The target was a CdiI immunity protein domain-containing protein from Promicromonospora, of which the sequence used may represent a single domain. Its site spanned helices, strands and loops, with a hydrophobic stretch of valine and isoleucine set among polar and charged side chains, many of them acidic.

Target sequence: MTALIAFGSDRVQDDYVNSSWWFDFLERHVEPEAGELRRVLDENVSVIGVNFSTMTAEERTVVADWLADAIGADIAASLLTGQSLEHLTDLREKLVVVASREDQGS

Starting minibinder, 87 residues: GKISKADVKKLFKGYDEYMALFIRNGKYLAVGRKKEGNKVIVRLLIANSKAKILSEKTVTIDNVKNKSEADILKIIIEEAQEFVKAQ

The two are predicted to dock like this:
Amino acid sequence: MTALIAFGSDRVQDDYVNSSWWFDFLERHVEPEAGELRRVLDENVSVIGVNFSTMTAEERTVVADWLADAIGADIAASLLTGQSLEHLTDLREKLVVVASREDQGS
Amino acid sequence: GKISKADVKKLFKGYDEYMALFIRNGKYLAVGRKKEGNKVIVRLLIANSKAKILSEKTVTIDNVKNKSEADILKIIIEEAQEFVKAQ
């Protein structure tokens, strides 16, 4: 099964990740989070993926920035299970674009 | 502890695909889907580590012959996000 990262933008192509990796990724990175960030993640980052089109502009920035940082940490730790380095690097770059709001075109 | 894979399987007897993820406060979001003709049936559960169902919702996605897998997944993800927000 795959998880979908849907960006809700013509400028950033949607992506897929291996569901086994995605499950482990969420367990690794969500558990240490708390407070308002944890609430935002619990509500907007799911076991089957992320749909950015359903989020507010603030939520998009928070979630995309957090995902980019967490993926970067996994890359640095070689926790790639079923994902190529090139694929995760590309996904992280897409998330940086969304976090900077460059996917909106303005 | 974590909800077991065997317990998740039992919650989704008859479903084609399913998965559970810890969210907060000892709760798990569990999602399963099955294809029935031109429809996809989605079951959304909030469960505890003992697989007790705390909340549930069923969503039917119609006309799936005319939808891509990406279209179907976007709907399921949106429903899952709304379901968790309601908890």

Nothing was measured here; all structures and outcomes were computed. The binder met the target mainly through its first strand and second helix. Each design was made from, and compared with, the best one so far, called the reference. Residues below belong to the binder unless assigned to the target.

The Lys74Tyr variant was expected to bind more weakly than the reference, the starting binder. In the second helix, Lys74 had lain against target Leu4 and Ala6 and formed a salt bridge with target Asp14. Tyrosine preserved the packing but offered the aspartate only a hydrogen bond, so the loss of charge pairing was a likely cause. Lysine was retained.

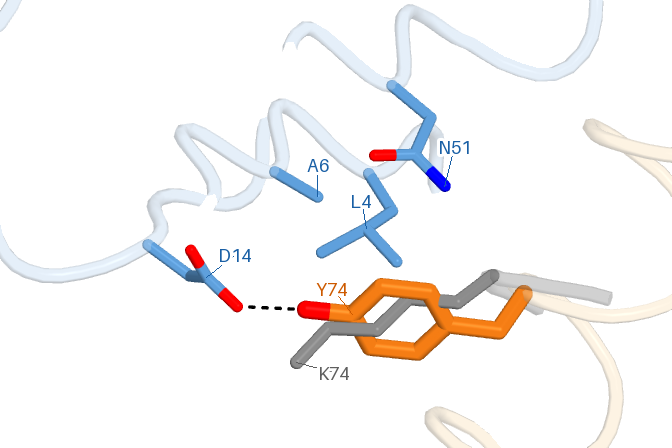
Lys74Tyr beside target Leu4, Ala6, Asp14 and Asn51, with the old side chain gray, the new one orange and target residues blue. Each close-up shows one of several predicted models, with close polar atoms joined by dashes; some don't hold up in repeat predictions, and the text doesn't count them.

The modeled complex suggested that Leu21Phe/Phe22Leu/Ile23Gln, in the first strand, left binding about the same, and the reference stood. Leu21 had touched target Phe23, Leu26 and Val47, whereas phenylalanine kept only the valine contact. Position 22 remained peripheral, and Gln23 preserved a backbone hydrogen bond to target Arg38.

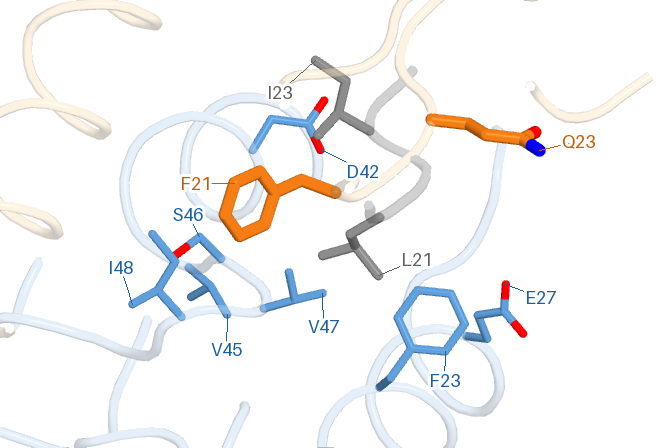
Leu21Phe and Ile23Gln, with target residues including Phe23, Asp42 and Val47.

The binder was next altered by Leu21Met/Phe22Leu. Its predicted grip tightened, and this design became the reference. Met21 rested on target Leu26 and Val47, while Leu22 only grazed target Arg38. Nearby, target Asp42 gained packing from Ile23 and a backbone hydrogen bond from Arg24. Flexible methionine may have let the strand settle better, although neither replacement was tested alone.

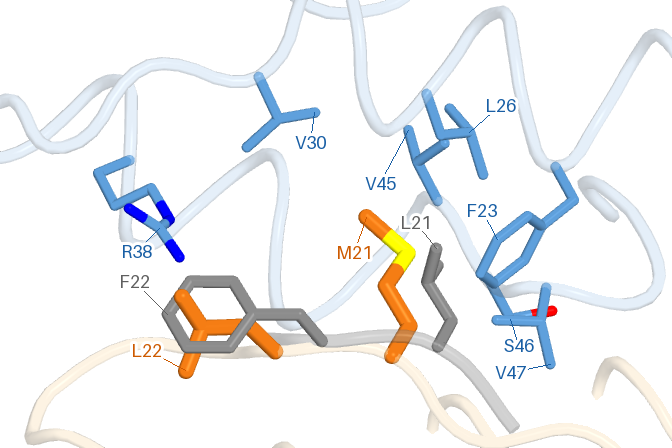
Leu21Met/Phe22Leu, with target residues including Leu26, Arg38 and Val47.

The computed affinity of the Ile23Gly/Ile77Tyr variant came out far behind that of the reference. Ile77, in the second helix, had nestled against target Leu4 and the stretch from Ile48 to Asn51. Tyrosine hydrogen-bonded to the backbone of target Asn44 but lost target Leu4 and Ile48, while Gly23 gave up packing on target Asp42. Either loss could have contributed, and both replacements were dropped.

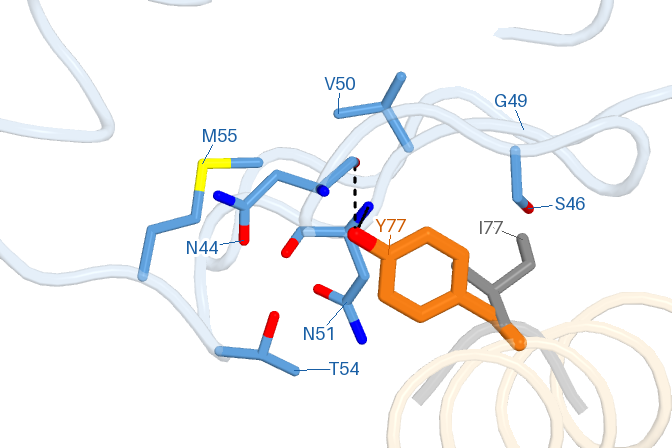
Ile77Tyr, with target residues including Asn44, Gly49, Val50 and Asn51.

The Glu17Gln/Ala70Lys variant was predicted to bind on par with the reference and was not kept. Gln17 touched target Met1 as glutamate had. Lys70 reached further than alanine, lying against target Leu4 and Tyr16 and pairing with target Asp14. That aspartate already had a partner in Lys74, which may explain why another charge brought no evident benefit.

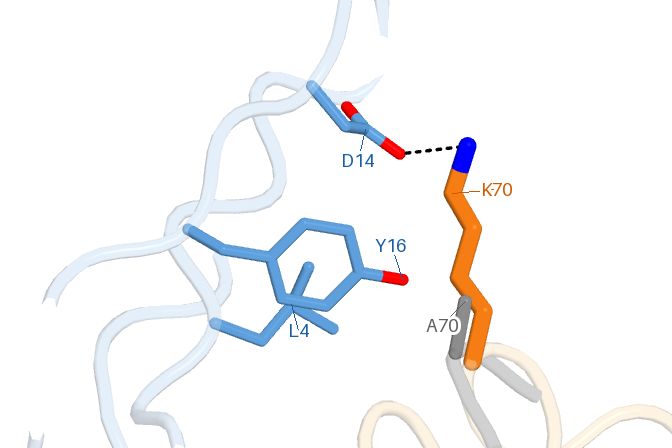
Ala70Lys beside target Leu4, Asp14 and Tyr16.

Modeling suggested that Lys2Leu/Val84Asn greatly loosened binding, so the reference stayed. Lys2, in a loop, had formed a salt bridge with target Glu27, and Val84, in the second helix, had leaned on target Glu43. Removing a charge and making a nonpolar contact polar were both plausible costs, but the variant could not be placed reliably on the target.

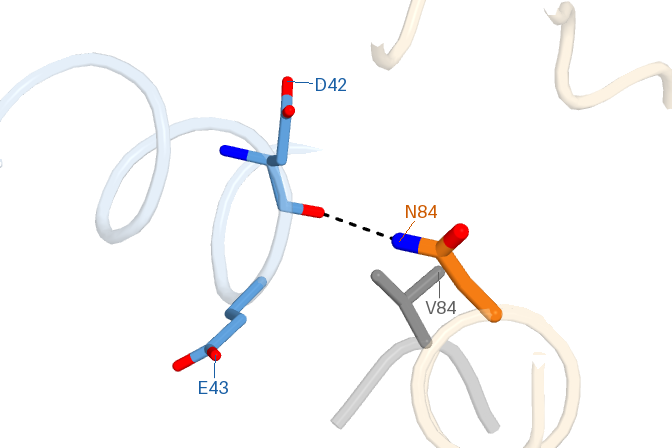
Val84Asn with target Asp42 and Glu43.

Met19Gly then altered the first strand. The modeled grip was thereby tightened, giving a new reference. Methionine had packed against target Phe23 and Val47, which glycine scarcely reached. However, Met21 now met target Val45, Leu22 met target Pro32, and Leu73 met target Ile48. Removing bulk apparently let neighboring residues seat better, despite some lost contacts at Lys74 and Gln81.

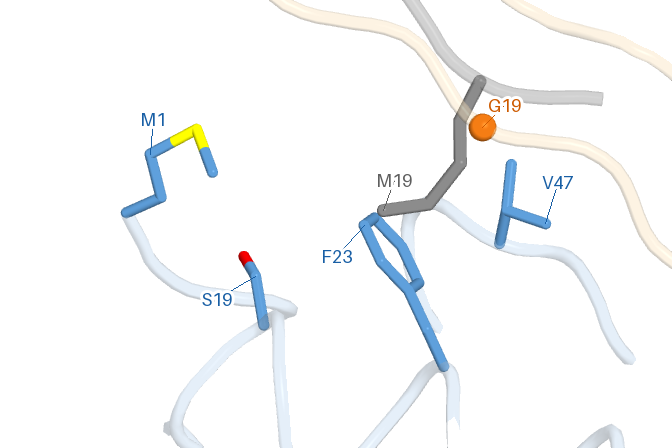
Met19Gly beside target Met1, Ser19, Phe23 and Val47.

In predicted affinity, the Leu73Tyr/Ile77Val variant fell far behind the reference and was discarded. Both original helix residues had packed against target Leu4 and Ile48. Enlarging one while shortening the other may have spoiled this hydrophobic fit, though no dependable complex emerged to show how.

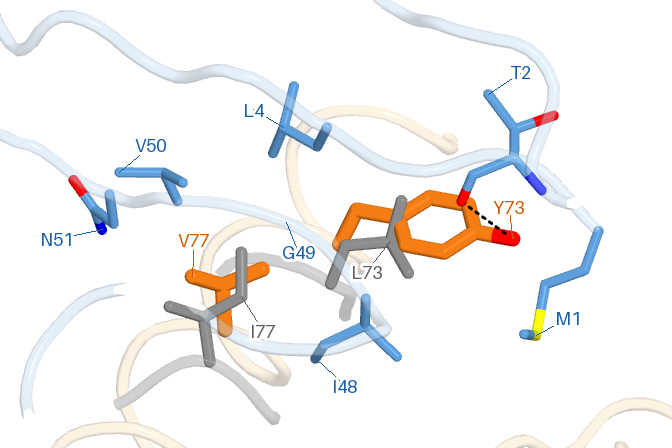
Leu73Tyr/Ile77Val, with target residues including Leu4, Ile48 and Val50.

The Glu17Tyr/Leu22Asp variant was expected to bind about as well as the reference, which remained in place. Tyr17 made less contact with target Met1 than glutamate had. Asp22 exchanged packing on target Pro32 for a salt bridge with target Arg38, but also approached the like charge of target Glu31. Gains and losses probably cancelled.

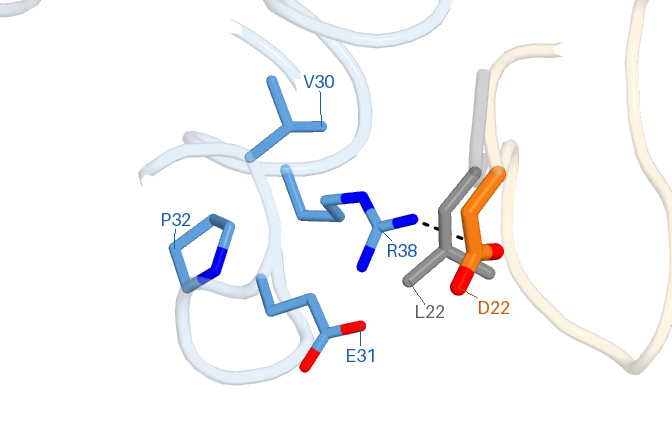
Leu22Asp beside target Val30, Glu31, Pro32 and Arg38.

The model indicated that Ile23Glu/Val31Met/Ile77Lys loosened binding severely, and none was carried forward. Ile23 had adjoined target Asp42, Val31 in the second strand had covered target Val47 and Ile48, and Ile77 had occupied a largely nonpolar patch. The new arrangement was too uncertain to interpret, but placing one acid beside another and burying a lysine are both usually costly.

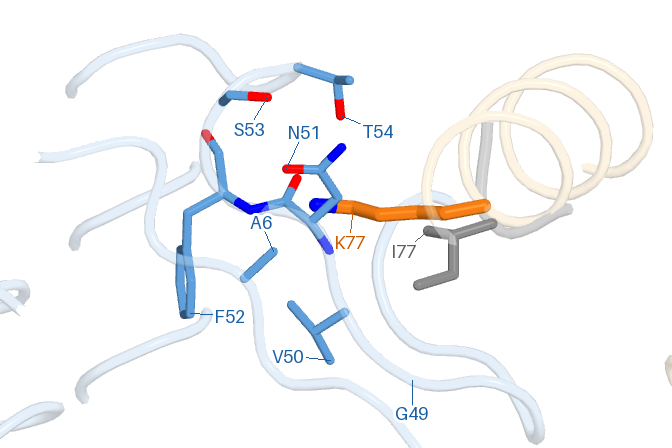
Ile77Lys, with the variant laid onto the earlier design's pose, near target residues including Gly49, Val50 and Asn51.

When the binder was altered by Gly19Glu/Ile77Ala, its predicted grip was greatly loosened, and the reference held. Glutamate restored bulk where its removal had helped, and alanine was presumably too short to replace isoleucine against target Leu4, Ile48 and Val50. Without a trustworthy binding geometry, neither explanation could be confirmed.

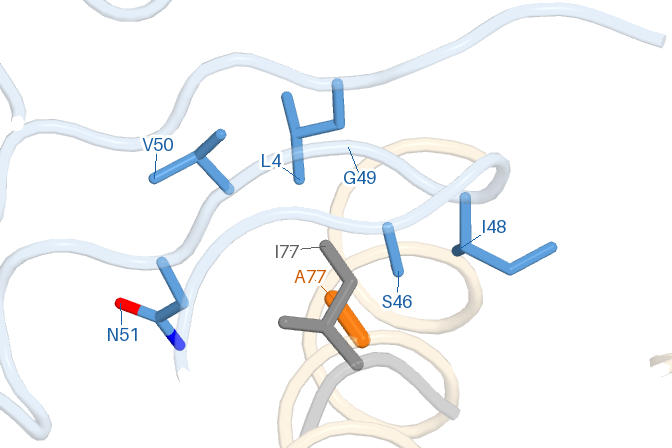
Ile77Ala, with target residues including Leu4, Ile48 and Val50.

The computed affinity of the Ser4Thr variant came out even with that of the reference. Neither side chain at this loop position made lasting contact with the target, and serine stayed.

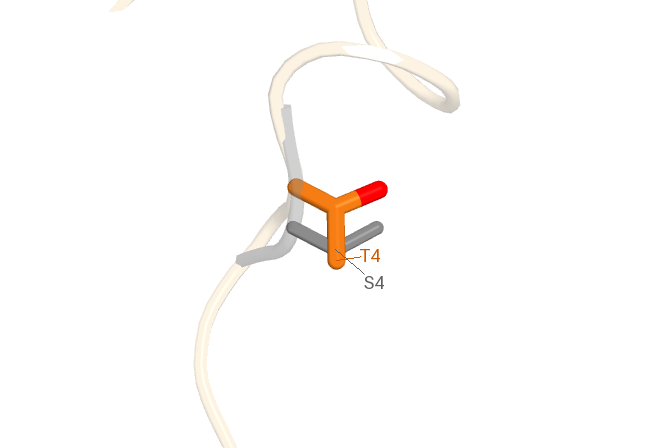
Ser4Thr, with no target residue close enough to be drawn.

The Ile23Arg variant was predicted to bind more weakly than the reference and was set aside. Arginine kept both the backbone hydrogen bond to target Arg38 and the packing on target Asp42, but formed no salt bridge. Elsewhere, Arg24 gained contact with target Arg38 and Val84 lost contact with target Asp42. These small shifts did not clearly explain the decline.

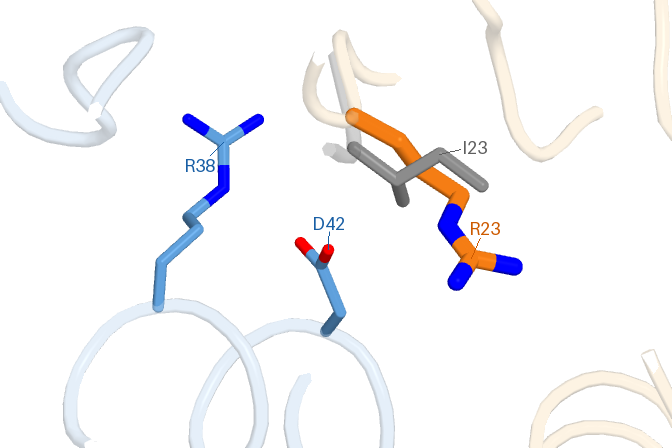
Ile23Arg beside target Arg38 and Asp42.

The modeled complex suggested that Ile76Met/Ala80Ser, in the second helix, tightened binding, and this design became the reference. Met76 maintained the contact with target Ile48. Where alanine had only brushed target Ser46, serine added a hydrogen bond with little extra bulk. That bond was a plausible source of the gain, but its effect was not separated from that of methionine.

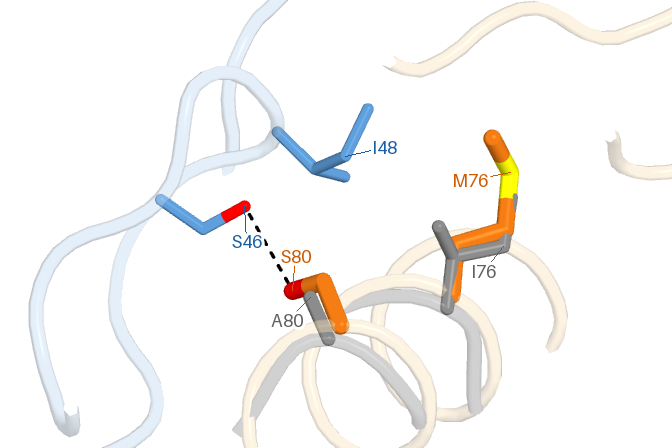
Ile76Met/Ala80Ser beside target Ser46 and Ile48.

The first strand was altered by Gly19Ile/Met21Leu/Ile23Val. The computed grip was thereby much loosened, and the design was dropped. Ile19 gained packing on target Met1 and Val47, but Leu21 lost target Val45 and Ser46, and Val23 lost target Asp42. Backbone hydrogen bonds from Leu22 and Arg24 also disappeared, as though bulk at position 19 and shorter side chains beyond it had unseated the strand.

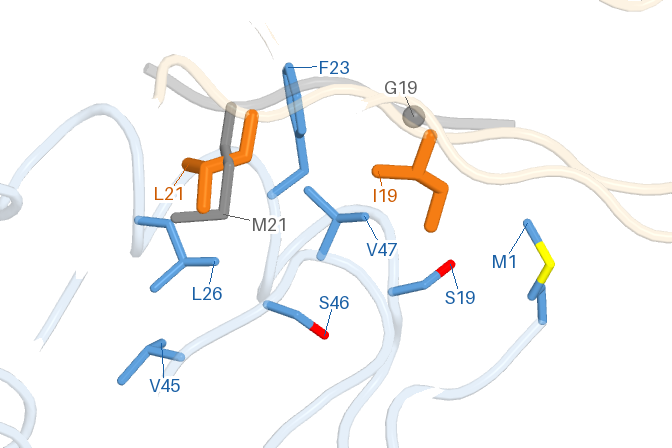
Gly19Ile and Met21Leu, with target residues including Met1, Leu26, Val45 and Val47.

The predicted affinity of the Ser4Thr/Arg33Glu/Glu78Lys variant came out ahead of that of the reference, and all three were kept. Thr4 again had no stable partner. Glu33, in the second strand, touched target Met1 as arginine had not, and Glu69 gained a hydrogen bond to target Thr2. Lys78 relinquished the glutamate's contacts with target Asn51 and Thr54. Since Ser4Thr alone had been neutral, positions 33 and 78 were the likelier contributors, though the contacts did not settle which mattered.

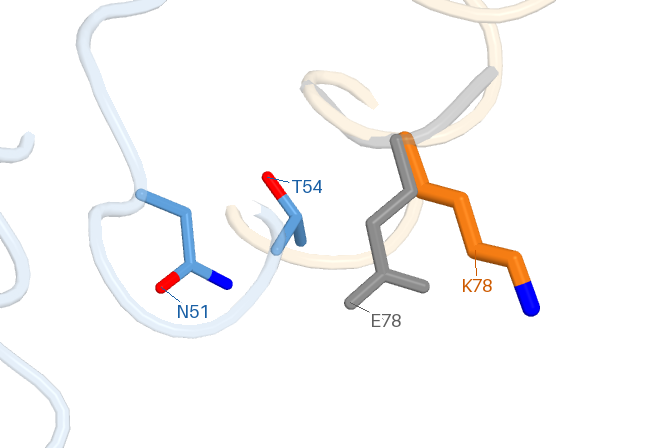
Glu78Lys beside target Asn51 and Thr54.

This design was the best overall and was predicted to bind far better than the starting binder. It carried Ser4Thr/Met19Gly/Leu21Met/Phe22Leu/Arg33Glu/Ile76Met/Glu78Lys/Ala80Ser.

Final sequence: GKITKADVKKLFKGYDEYGAMLIRNGKYLAVGEKKEGNKVIVRLLIANSKAKILSEKTVTIDNVKNKSEADILKIMIKESQEFVKAQ

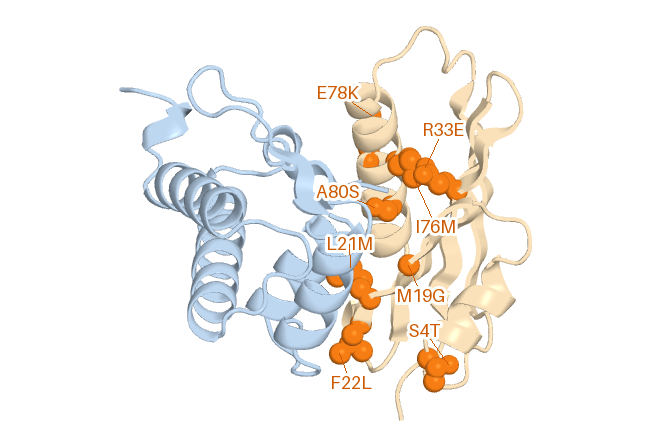
The whole final complex, with the target pale blue, the binder pale orange and side chains that differ from the start as orange spheres.

The predictions favored a binder that covered target Leu4 and the target stretch from Val47 to Val50 with nonpolar, nonaromatic side chains: Val31, Leu73, Met76 and Ile77. Along the first strand they favored glycine at 19, methionine at 21 together with leucine at 22, and isoleucine at 23. Polar partners surrounded this core, with Arg24 paired to target Asp42, Lys74 to target Asp14, Ser80 to target Ser46, and Gln81 to target Asn44 and Thr54.

They disfavored bulk at 19, arginine at 23, tyrosine in place of Lys74, and the combined loss of Lys2 and Val84. Every design that replaced Ile77 fared far worse, although each carried other replacements too. Added salt bridges did not ensure an advantage, and the modeled target appeared instead to reward a closely seated strand and a well-fitted hydrophobic helix face.